Antibody Contacts on a Phage Head-Tail Adaptor

The binder, an antibody Fv, covered a surface made mostly of beta strands, with a helix alongside, on a phage head-tail adaptor from Aneurinibacillus. All structures and binding effects here were predicted by computation, and none is an experimental finding.

Target: MAEGTVIQPRYLDVIRDAADAAVAKSLVTINGEQKEFPIYRTLVDGYKIRKYIYIQNDTGHITNAVLLDHTGNQLAIKTHNVQKGTDGFVICFELEIKLEVK

Starting design: VH: EVQLQQSGPGLVKPSQTLSLTCAISGDSITKKDSEWNWIRQSPSRGLEWLGRTNWAFGLFNDYAVSVKSRITINPDTSKNQFSLQLNSVTPEDTAVYYCARDTRLPGSRNTGFHLGVWGQGTMVTVSS VL: QAVVTQPASVSGSPGQSITISCTGTSSDKDEFDIISWYQQHPGKAPKLIIYENSNRPSGISYRFSGSKSGNTASLTISGLQAEDEANYYCSSELFITSFGGGTKVTVL

Folding the sequences together gives this model.
């Protein structure tokens, strides 16, 4: 008798919604110092989630960005090497939800 | 039902500060999913977004590059209002000024993206 | 700053369908991901008729439909009526709000 696990769309929906809800804010390292930024925009397209961070007024060397949950645990880390002037700067975390059966 | 009521003088002299107020009824300026915007419209430039504020994100303000050096948008939670101040005005600032609310609709996973509620508009003339 | 362009005018006869295009010119594709459409009659504030490319707010006629493909968004007005004569603006609204120049719709 053949057996196998088949992931139903509902299961991916639950996981995507949980992953979206887990993200509370960000930490961005500017000039060697960490600063908190809110999640400026969220776009959800199927099982892809884009979290945008907008750095409007700060200037200097951006080296690191981190997504945090509401208790301050790190969810995602992105390295940068950008010298920011006076124009706004956008950091995008693009995440894709996939579930794999082994 | 959410309504936005604008007030402020319609005539401002060059080099002075344009000040307008938008009073909110049926919603709270502290609502976490709402952003509060100022837009202006003139025959020569059409609709021009000036800036927004969001109380829930610690007064995270975005301003259009064209006015960024001269503009301030401030919430006032005690009066449930938000204001526009535009410094050092010239006749090129003559326009109809609108306030507008941008909010997440129920069921949407996306934030921002629509100016669904508008104030009545205030014609401001900059003239000596 | 993102630039969106629209035709200056479009005309049609009552009962016909018309389409207004909105084309993004920025190489940043994210800035053209979310398009809204506004209707404005003379002397009145703009009114939101389409948001998130294709959704209608409550109270907006099903005669208005929106779509987007690549860097082009379209507003279609079916069953054109005299009261549809107005200016129509598209906007890109992801980070900053950037309005198109507007399209005057004339009902012949």
């Amino acid at each position: 008798m053949a057996e196998g696990t088949v992931i139903q769309p509902r299961y991916l929906d639950v996981i995507r919604d949980a992953a979206d809800a887990a993200v509370a804010k960000s930490l961005v390292t500017i000039n060697g110092e960490q600063k908190e930024f809110p999640i400026y925009r969220t776009l959800v397209d199927g099982y892809k989630i884009r979290k945008y961070i907008y750095i409007q007024n700060d200037t200097g060397h951006i080296t690191n960005a981190v997504l945090l949950d509401h208790t301050g645990n790190q969810l995602a880390i992105k390295t940068h090497n950008v010298q920011k002037g006076t124009d706004g700067f956008v950091i995008c975390f693009e995440l894709e939800i996939k579930l794999e059966v082994k | 039902e959410v309504q936005l009521q604008q007030s402020g003088p319609g005539l401002v002299k060059p080099s002075q500060t344009l000040s307008l107020t938008c009073a909110i009824s049926g919603d709270s300026i502290t609502k976490k999913d709402s952003e509060w915007n100022w837009i202006r419209q003139s025959p020569s430039r059409g609709l021009e977004w000036l800036g927004r504020t969001n109380w829930a994100f610690g007064l995270f303000n975005d301003y259009a590059v064209s006015v960024k050096s001269r503009i301030t948008i401030n919430p006032d939670t005690s009066k449930n209002q938000f204001s526009l101040q535009l410094n050092s005005v010239t006749p090129e600032d003559t326009a109809v000024y609108y306030c507008a609310r941008d909010t997440r609709l129920p069921g949407s996973r996306n934030t921002g993206f629509h100016l669904g509620v508008w104030g009545q508009g205030t014609m401001v003339t900059v003239s000596s | 700053q993102a630039v969106v362009t629209q035709p200056a005018s479009v005309s049609g006869s009552p009962g016909q369908s018309i389409t207004i295009s909105c084309t993004g010119t920025s190489s940043d594709k994210d800035e053209f991901d979310i398009i809204s459409w506004y209707q404005q009659h003379p002397g009145k504030a703009p009114k939101l008729i389409i948001y998130e490319n294709s959704n209608r707010p409550s109270g907006i006629s099903y005669r208005f439909s929106g779509s987007k493909s690549g860097n082009t968004a379209s507003l279609t007005i079916s069953g054109l009526q005299a009261e549809d004569e107005a200016n129509y603006y598209c906007s890109s609204e992801l980070f900053i709000t950037s309005f198109g120049g507007g399209t005057k719709v004339t009902v012949l």

Heavy and light chain residues carry the prefixes H: and L:, and target residues carry none. Numbering is sequential along each chain. The target strand from Y40 to V44 offered backbone hydrogen bonds, aromatic and aliphatic surface, and the positive charge of R41, which paired with H:E35. Each trial was built on the working design, the best so far, and compared with it.

Trial 1 combined H:T111L and L:D30G. The threonine, in CDR-H3, had hydrogen-bonded to the T42 backbone through both backbone and side chain, while the CDR-L1 aspartate had engaged R50 and Y52. With these swapped in, the binder ended up weaker in the prediction. No reliable pose emerged. Both replacements removed polar anchors, so either could have been responsible.

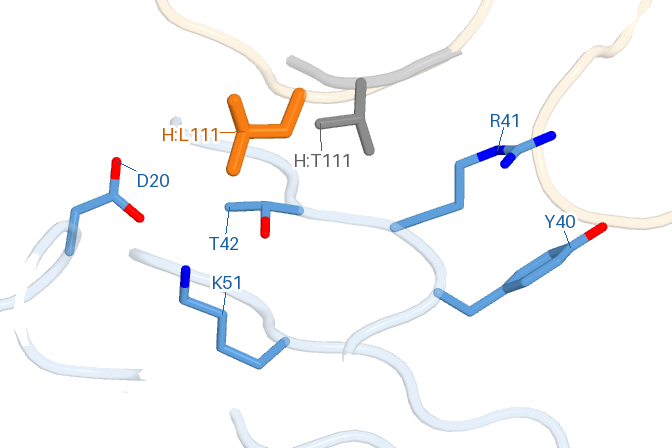
H:T111L near D20, Y40, R41, T42 and K51, with the old side chain gray, the new one orange and the target blue. The close-ups each come from a single predicted structure, whose polar contacts are dashed; the text goes by what most predictions agree on, which may be fewer bonds.

Trial 2 made L:L94V in CDR-L3, where leucine had rested against R41, L43 and Y52 and bonded to R41 through its backbone. Seemingly, the variant's predicted affinity was lower. It could not be placed with confidence. Valine, shorter and branched nearer the backbone, probably could not fill the same space.

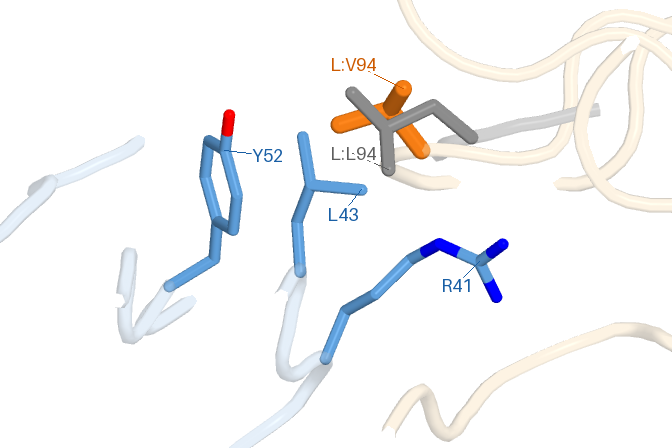
L:L94V with R41, L43 and Y52.

Trial 3 made H:L59W at a CDR-H2 position without lasting target contact. When it was introduced, predicted binding improved greatly, and this became the working design. The tryptophan made no lasting contact either, but H:F57 spread from P38 onto K25, E36 and F37. Hydrogen bonds from H:N61 to Q56 and H:D62 to Y40 were lost. The bulky ring may have acted indirectly by repositioning the loop.

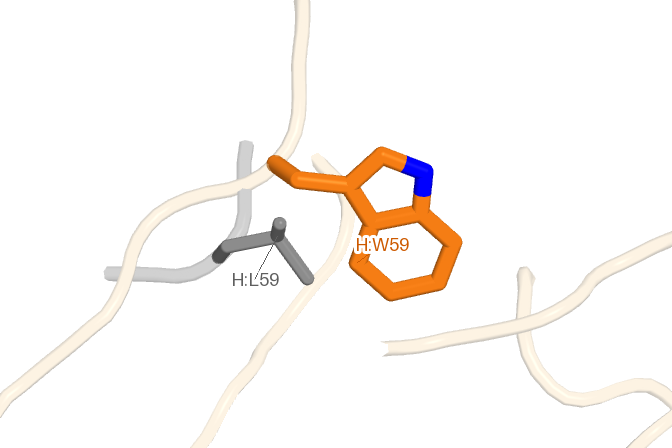
H:L59W, with no target residue close enough to draw.

Trial 4 paired H:F57Y with L:I34T. The phenylalanine had covered K25, E36, F37 and P38, and the CDR-L1 isoleucine had leaned on L43. With both changes, the complex was expected to form less readily. Tyrosine missed E36, threonine only grazed L43, and H:Y63 lost a backbone bond to Q56. Added polarity at either greasy contact could have been the cost.

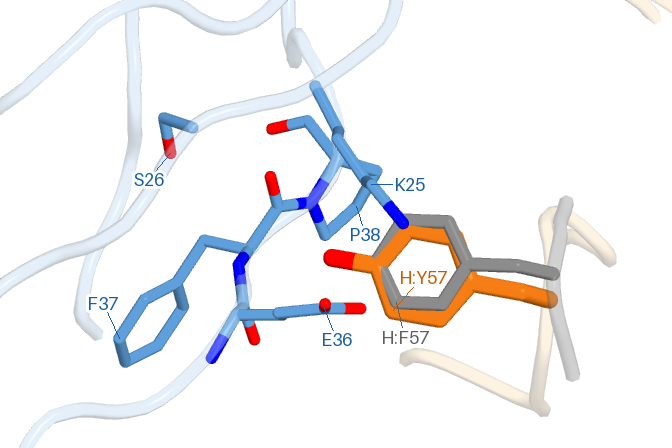
H:F57Y with K25, S26, E36, F37 and P38.

Trial 5 evaluated H:G112E, at a CDR-H3 glycine that had just brushed R41. The result was a looser binder in the model. Glutamate also only brushed R41 and formed no salt bridge. The contacts did not explain the decline, though the loop may have needed glycine's flexibility.

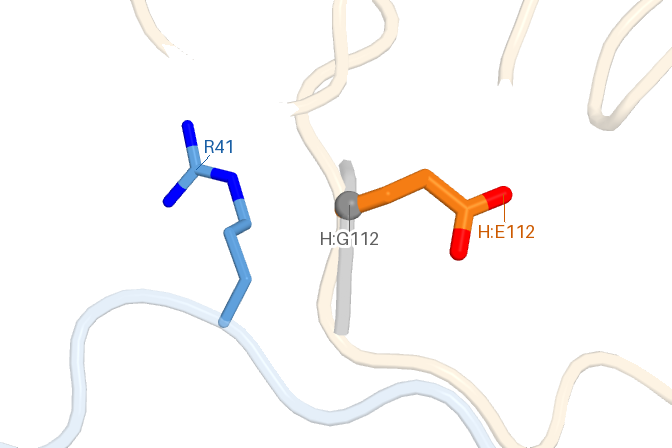
H:G112E with R41.

Trial 6 made H:F57S, removing the ring that lay across K25 and E36 to P38. The swap left a weaker predicted binder. Serine held no steady contact, presumably being too small to reach that patch.

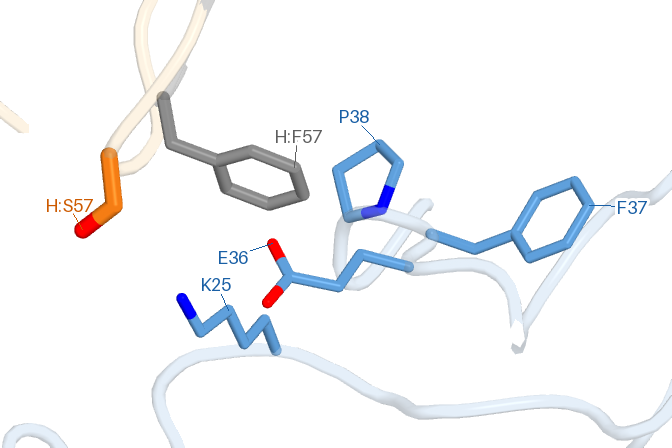
H:F57S with K25, E36, F37 and P38.

Trial 7 joined H:F60Y, whose CDR-H2 phenylalanine had touched P38, with L:I34F, whose isoleucine had touched L43. The variant's computed affinity appeared far lower. Both new rings kept those partners, H:Y60 added F37, and H:R104 gained a salt bridge with D20. However, H:F57 left E36, F37 and P38 for A24 and H70. That displacement may have outweighed the gains, but neither replacement was isolated.

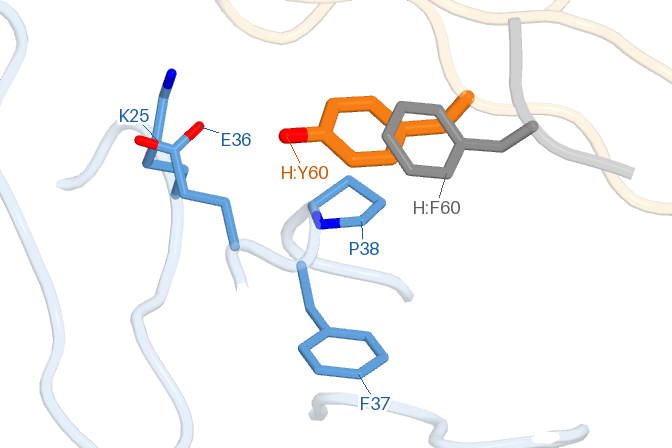
H:F60Y with K25, E36, F37 and P38.

Trial 8 combined H:R109Y and L:I96K. The CDR-H3 arginine had lain against V44 and the like-charged R16, and the CDR-L3 isoleucine had skimmed Y40 and Y54. When these were introduced, predicted binding held about steady, and neither was kept. Tyrosine contacted R16, D17 and V44, lysine hydrogen-bonded to Y54, and H:D62 regained Y40. Meanwhile H:R52 and L:F95 lost bonds to Y40, and H:Y63 its bond to Q56, so gains and losses plausibly cancelled.

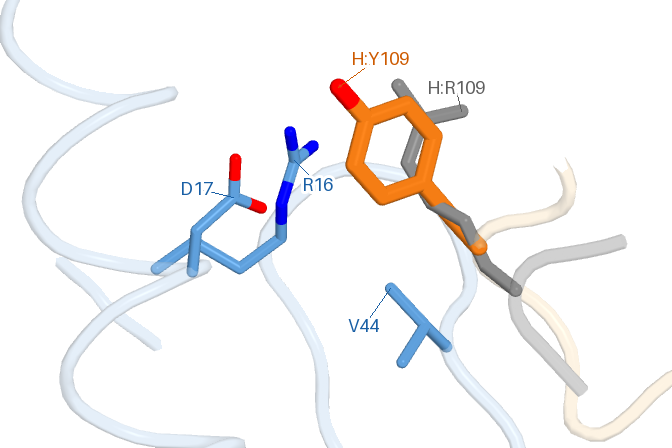
H:R109Y with R16, D17 and V44.

Trial 9 paired H:F57S, again at the ring covering the P38 patch, with L:D33E, at a CDR-L1 salt bridge to R50. The modelled complex formed less readily. Glutamate kept the bridge and reached L43, but serine again had no stable contact. Since H:F57S alone had also fallen short, the missing ring was the likely cause.

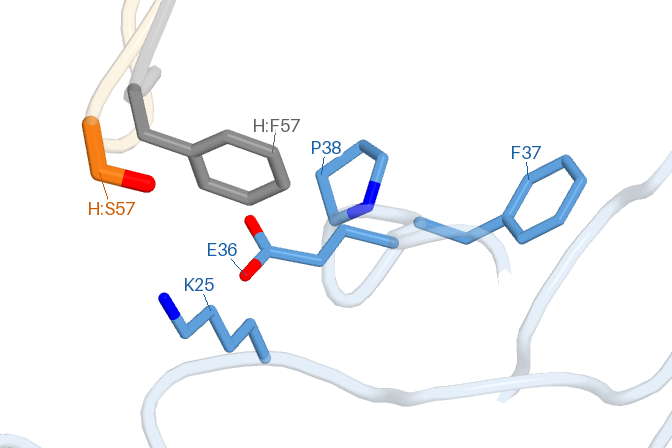
H:F57S with K25, E36, F37 and P38.

Trial 10 evaluated H:F60Y with H:R109G, at residues that had contacted P38 and the R16 and V44 pair, respectively. The binder was predicted to be far looser. Tyrosine stayed on P38, while glycine scarcely reached D17 and V44. H:A56 gained packing on P38 and H:T111 on T42, but L:L94 left L43. Losing the long arginine may have mattered, although H:F60Y, shared with trial 7, was also suspect.

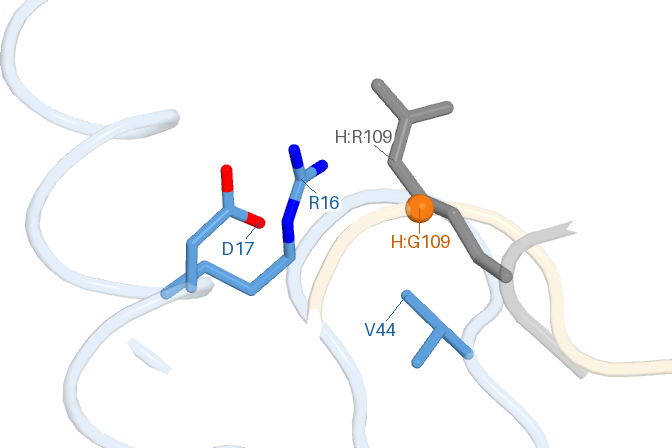
H:R109G with R16, D17 and V44.

Trial 11 made H:F57L, exchanging the ring on K25, E36, F37 and P38 for an aliphatic group. This swap gave a weaker binder in the model. Leucine kept all but E36, and H:D62 recovered its bond to Y40. Hydrophobicity alone apparently could not substitute for phenylalanine's broad, flat face.

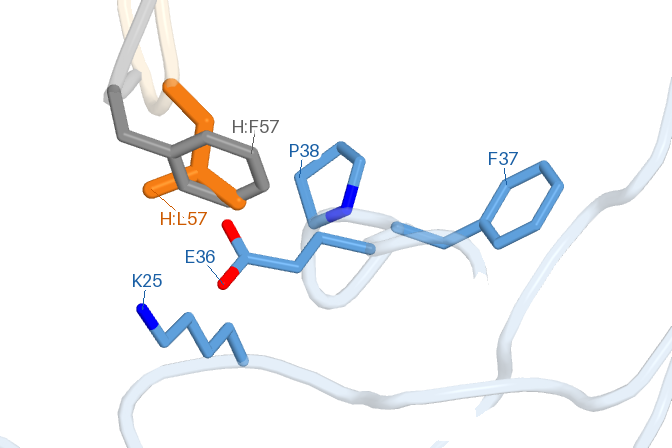
H:F57L with K25, E36, F37 and P38.

Trial 12 made H:N110Y in CDR-H3, where asparagine had touched L43 and hydrogen-bonded to the V44 backbone. Predicted affinity was seemingly lower. Tyrosine retained only the L43 contact. H:R109 also left R16, and the bonds from H:R52 to Y40 and L:D30 to Y52 disappeared. The short amide probably fitted the strand in a way the ring could not.

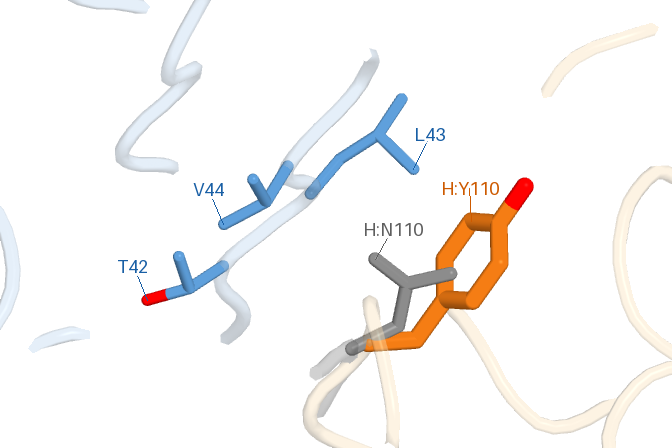
H:N110Y with T42, L43 and V44.

Trial 13 made L:I34V, trimming the side chain that met L43. On its introduction, computed binding was essentially unchanged, and the working design stayed as it was. Valine still reached L43, and H:F113 gained contact there, suggesting that a slightly smaller hydrophobic group sufficed.

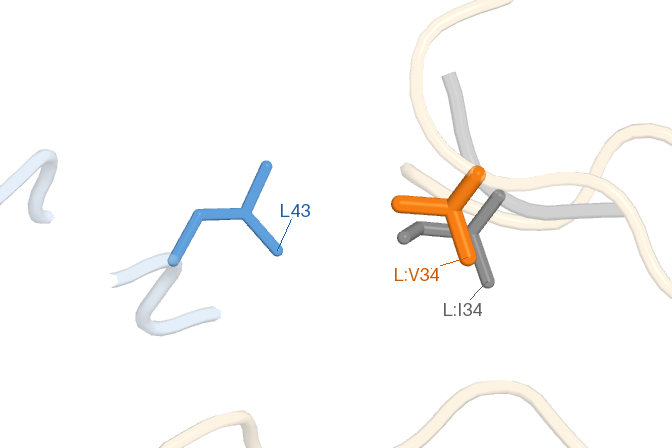
L:I34V with L43.

Trial 14 combined H:W55Y and L:F95Y. The CDR-H2 tryptophan had made no steady contact, whereas the CDR-L3 phenylalanine had lain against Y40, Y52 and V90, with a backbone bond to Y40. With both changes, the complex was expected to form more readily, and both entered the working design. H:Y55 stayed off the target, and L:Y95 kept everything except the packing on Y40. H:D62 settled against Y40 and H:F113 against L43. A subtle reseating may have helped, but the credit could not be divided.

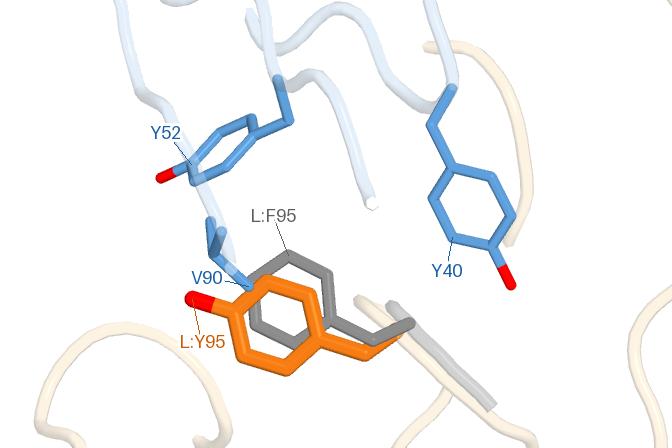
L:F95Y with Y40, Y52 and V90.

Trial 15 evaluated H:T111E, at the threonine bonded to the T42 backbone. The outcome was a far looser predicted binder. As with leucine in trial 1, no trustworthy pose was found. Both residues lacked threonine's short hydroxyl-bearing side chain, which likely secured the loop to the strand.

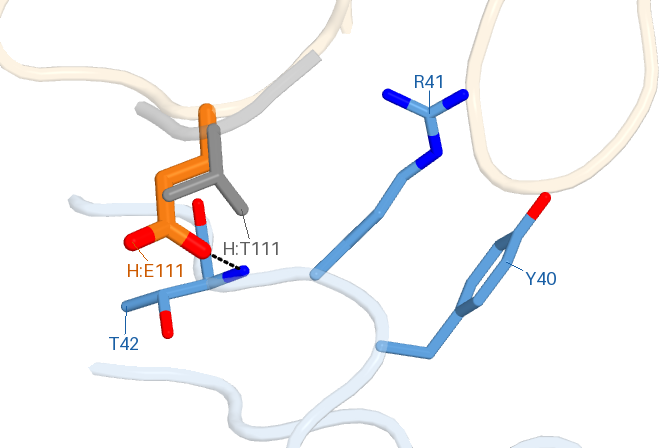
H:T111E with Y40, R41 and T42.

Trial 16 paired H:F57K with L:I96Y, replacing the ring on the P38 patch and the isoleucine that skimmed Y40 and Y54. With these swapped in, the binder ended up far weaker in the prediction. Lysine found no lasting partner, tyrosine bonded to the G88 backbone, and the pose shifted. H:E35 traded its R41 salt bridge for a bond to Y40, and H:F60 moved from P38 to Q56 and N57. Either the lost ring or the added bulk could have dislodged the binder.

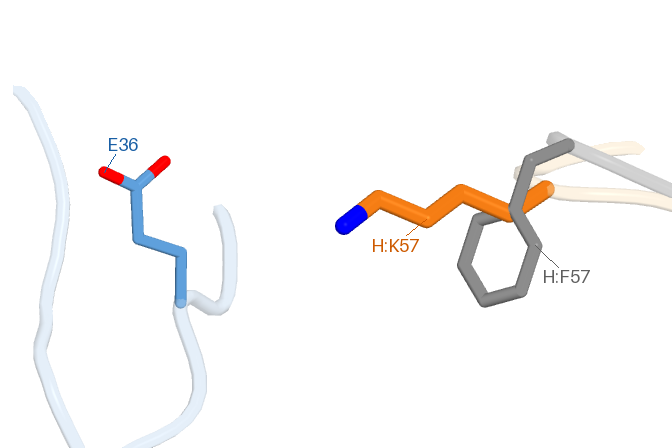
H:F57K with E36, the old binder laid onto the new pose.

The best design overall came from trial 14 and carried H:L59W, H:W55Y and L:F95Y. It was predicted to bind far better than the starting design, with moderate confidence in the modelled interface.

Final design: VH: EVQLQQSGPGLVKPSQTLSLTCAISGDSITKKDSEWNWIRQSPSRGLEWLGRTNYAFGWFNDYAVSVKSRITINPDTSKNQFSLQLNSVTPEDTAVYYCARDTRLPGSRNTGFHLGVWGQGTMVTVSS VL: QAVVTQPASVSGSPGQSITISCTGTSSDKDEFDIISWYQQHPGKAPKLIIYENSNRPSGISYRFSGSKSGNTASLTISGLQAEDEANYYCSSELYITSFGGGTKVTVL

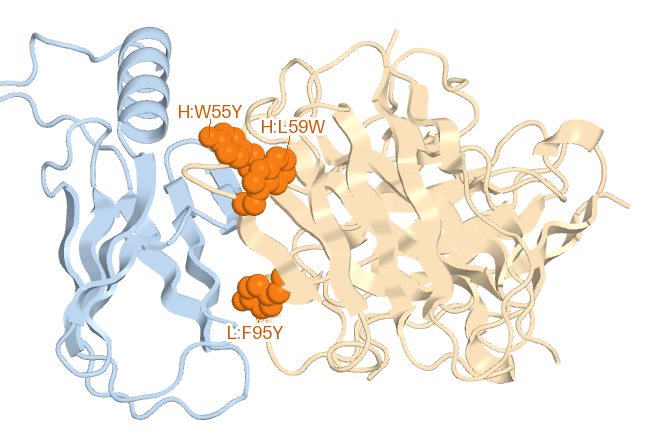
The whole final complex, with the target pale blue, the binder pale orange and side chains that differ from the start as orange spheres.

The predictions favored a binder that gripped the Y40 to V44 strand, with threonine at H:111 and asparagine at H:110 bonding to its backbone, and leucine at L:94 against R41, L43 and Y52. They favored phenylalanine at H:57 on the P38 patch, bulky tryptophan at H:59, and tyrosines at H:55 and L:95 as a pair. Isoleucine or valine served at L:34. The best design also kept acids at H:35, facing R41, and at L:30 and L:33, facing R50, although none was tested alone.

The predictions argued against giving up the H:57 phenylalanine, shortening L:94, or placing long or bulky side chains at H:110 to H:112. Combinations containing H:F60Y also fared badly, with the blame unresolved. Added contacts were no guarantee of better predicted binding when existing anchors were disturbed.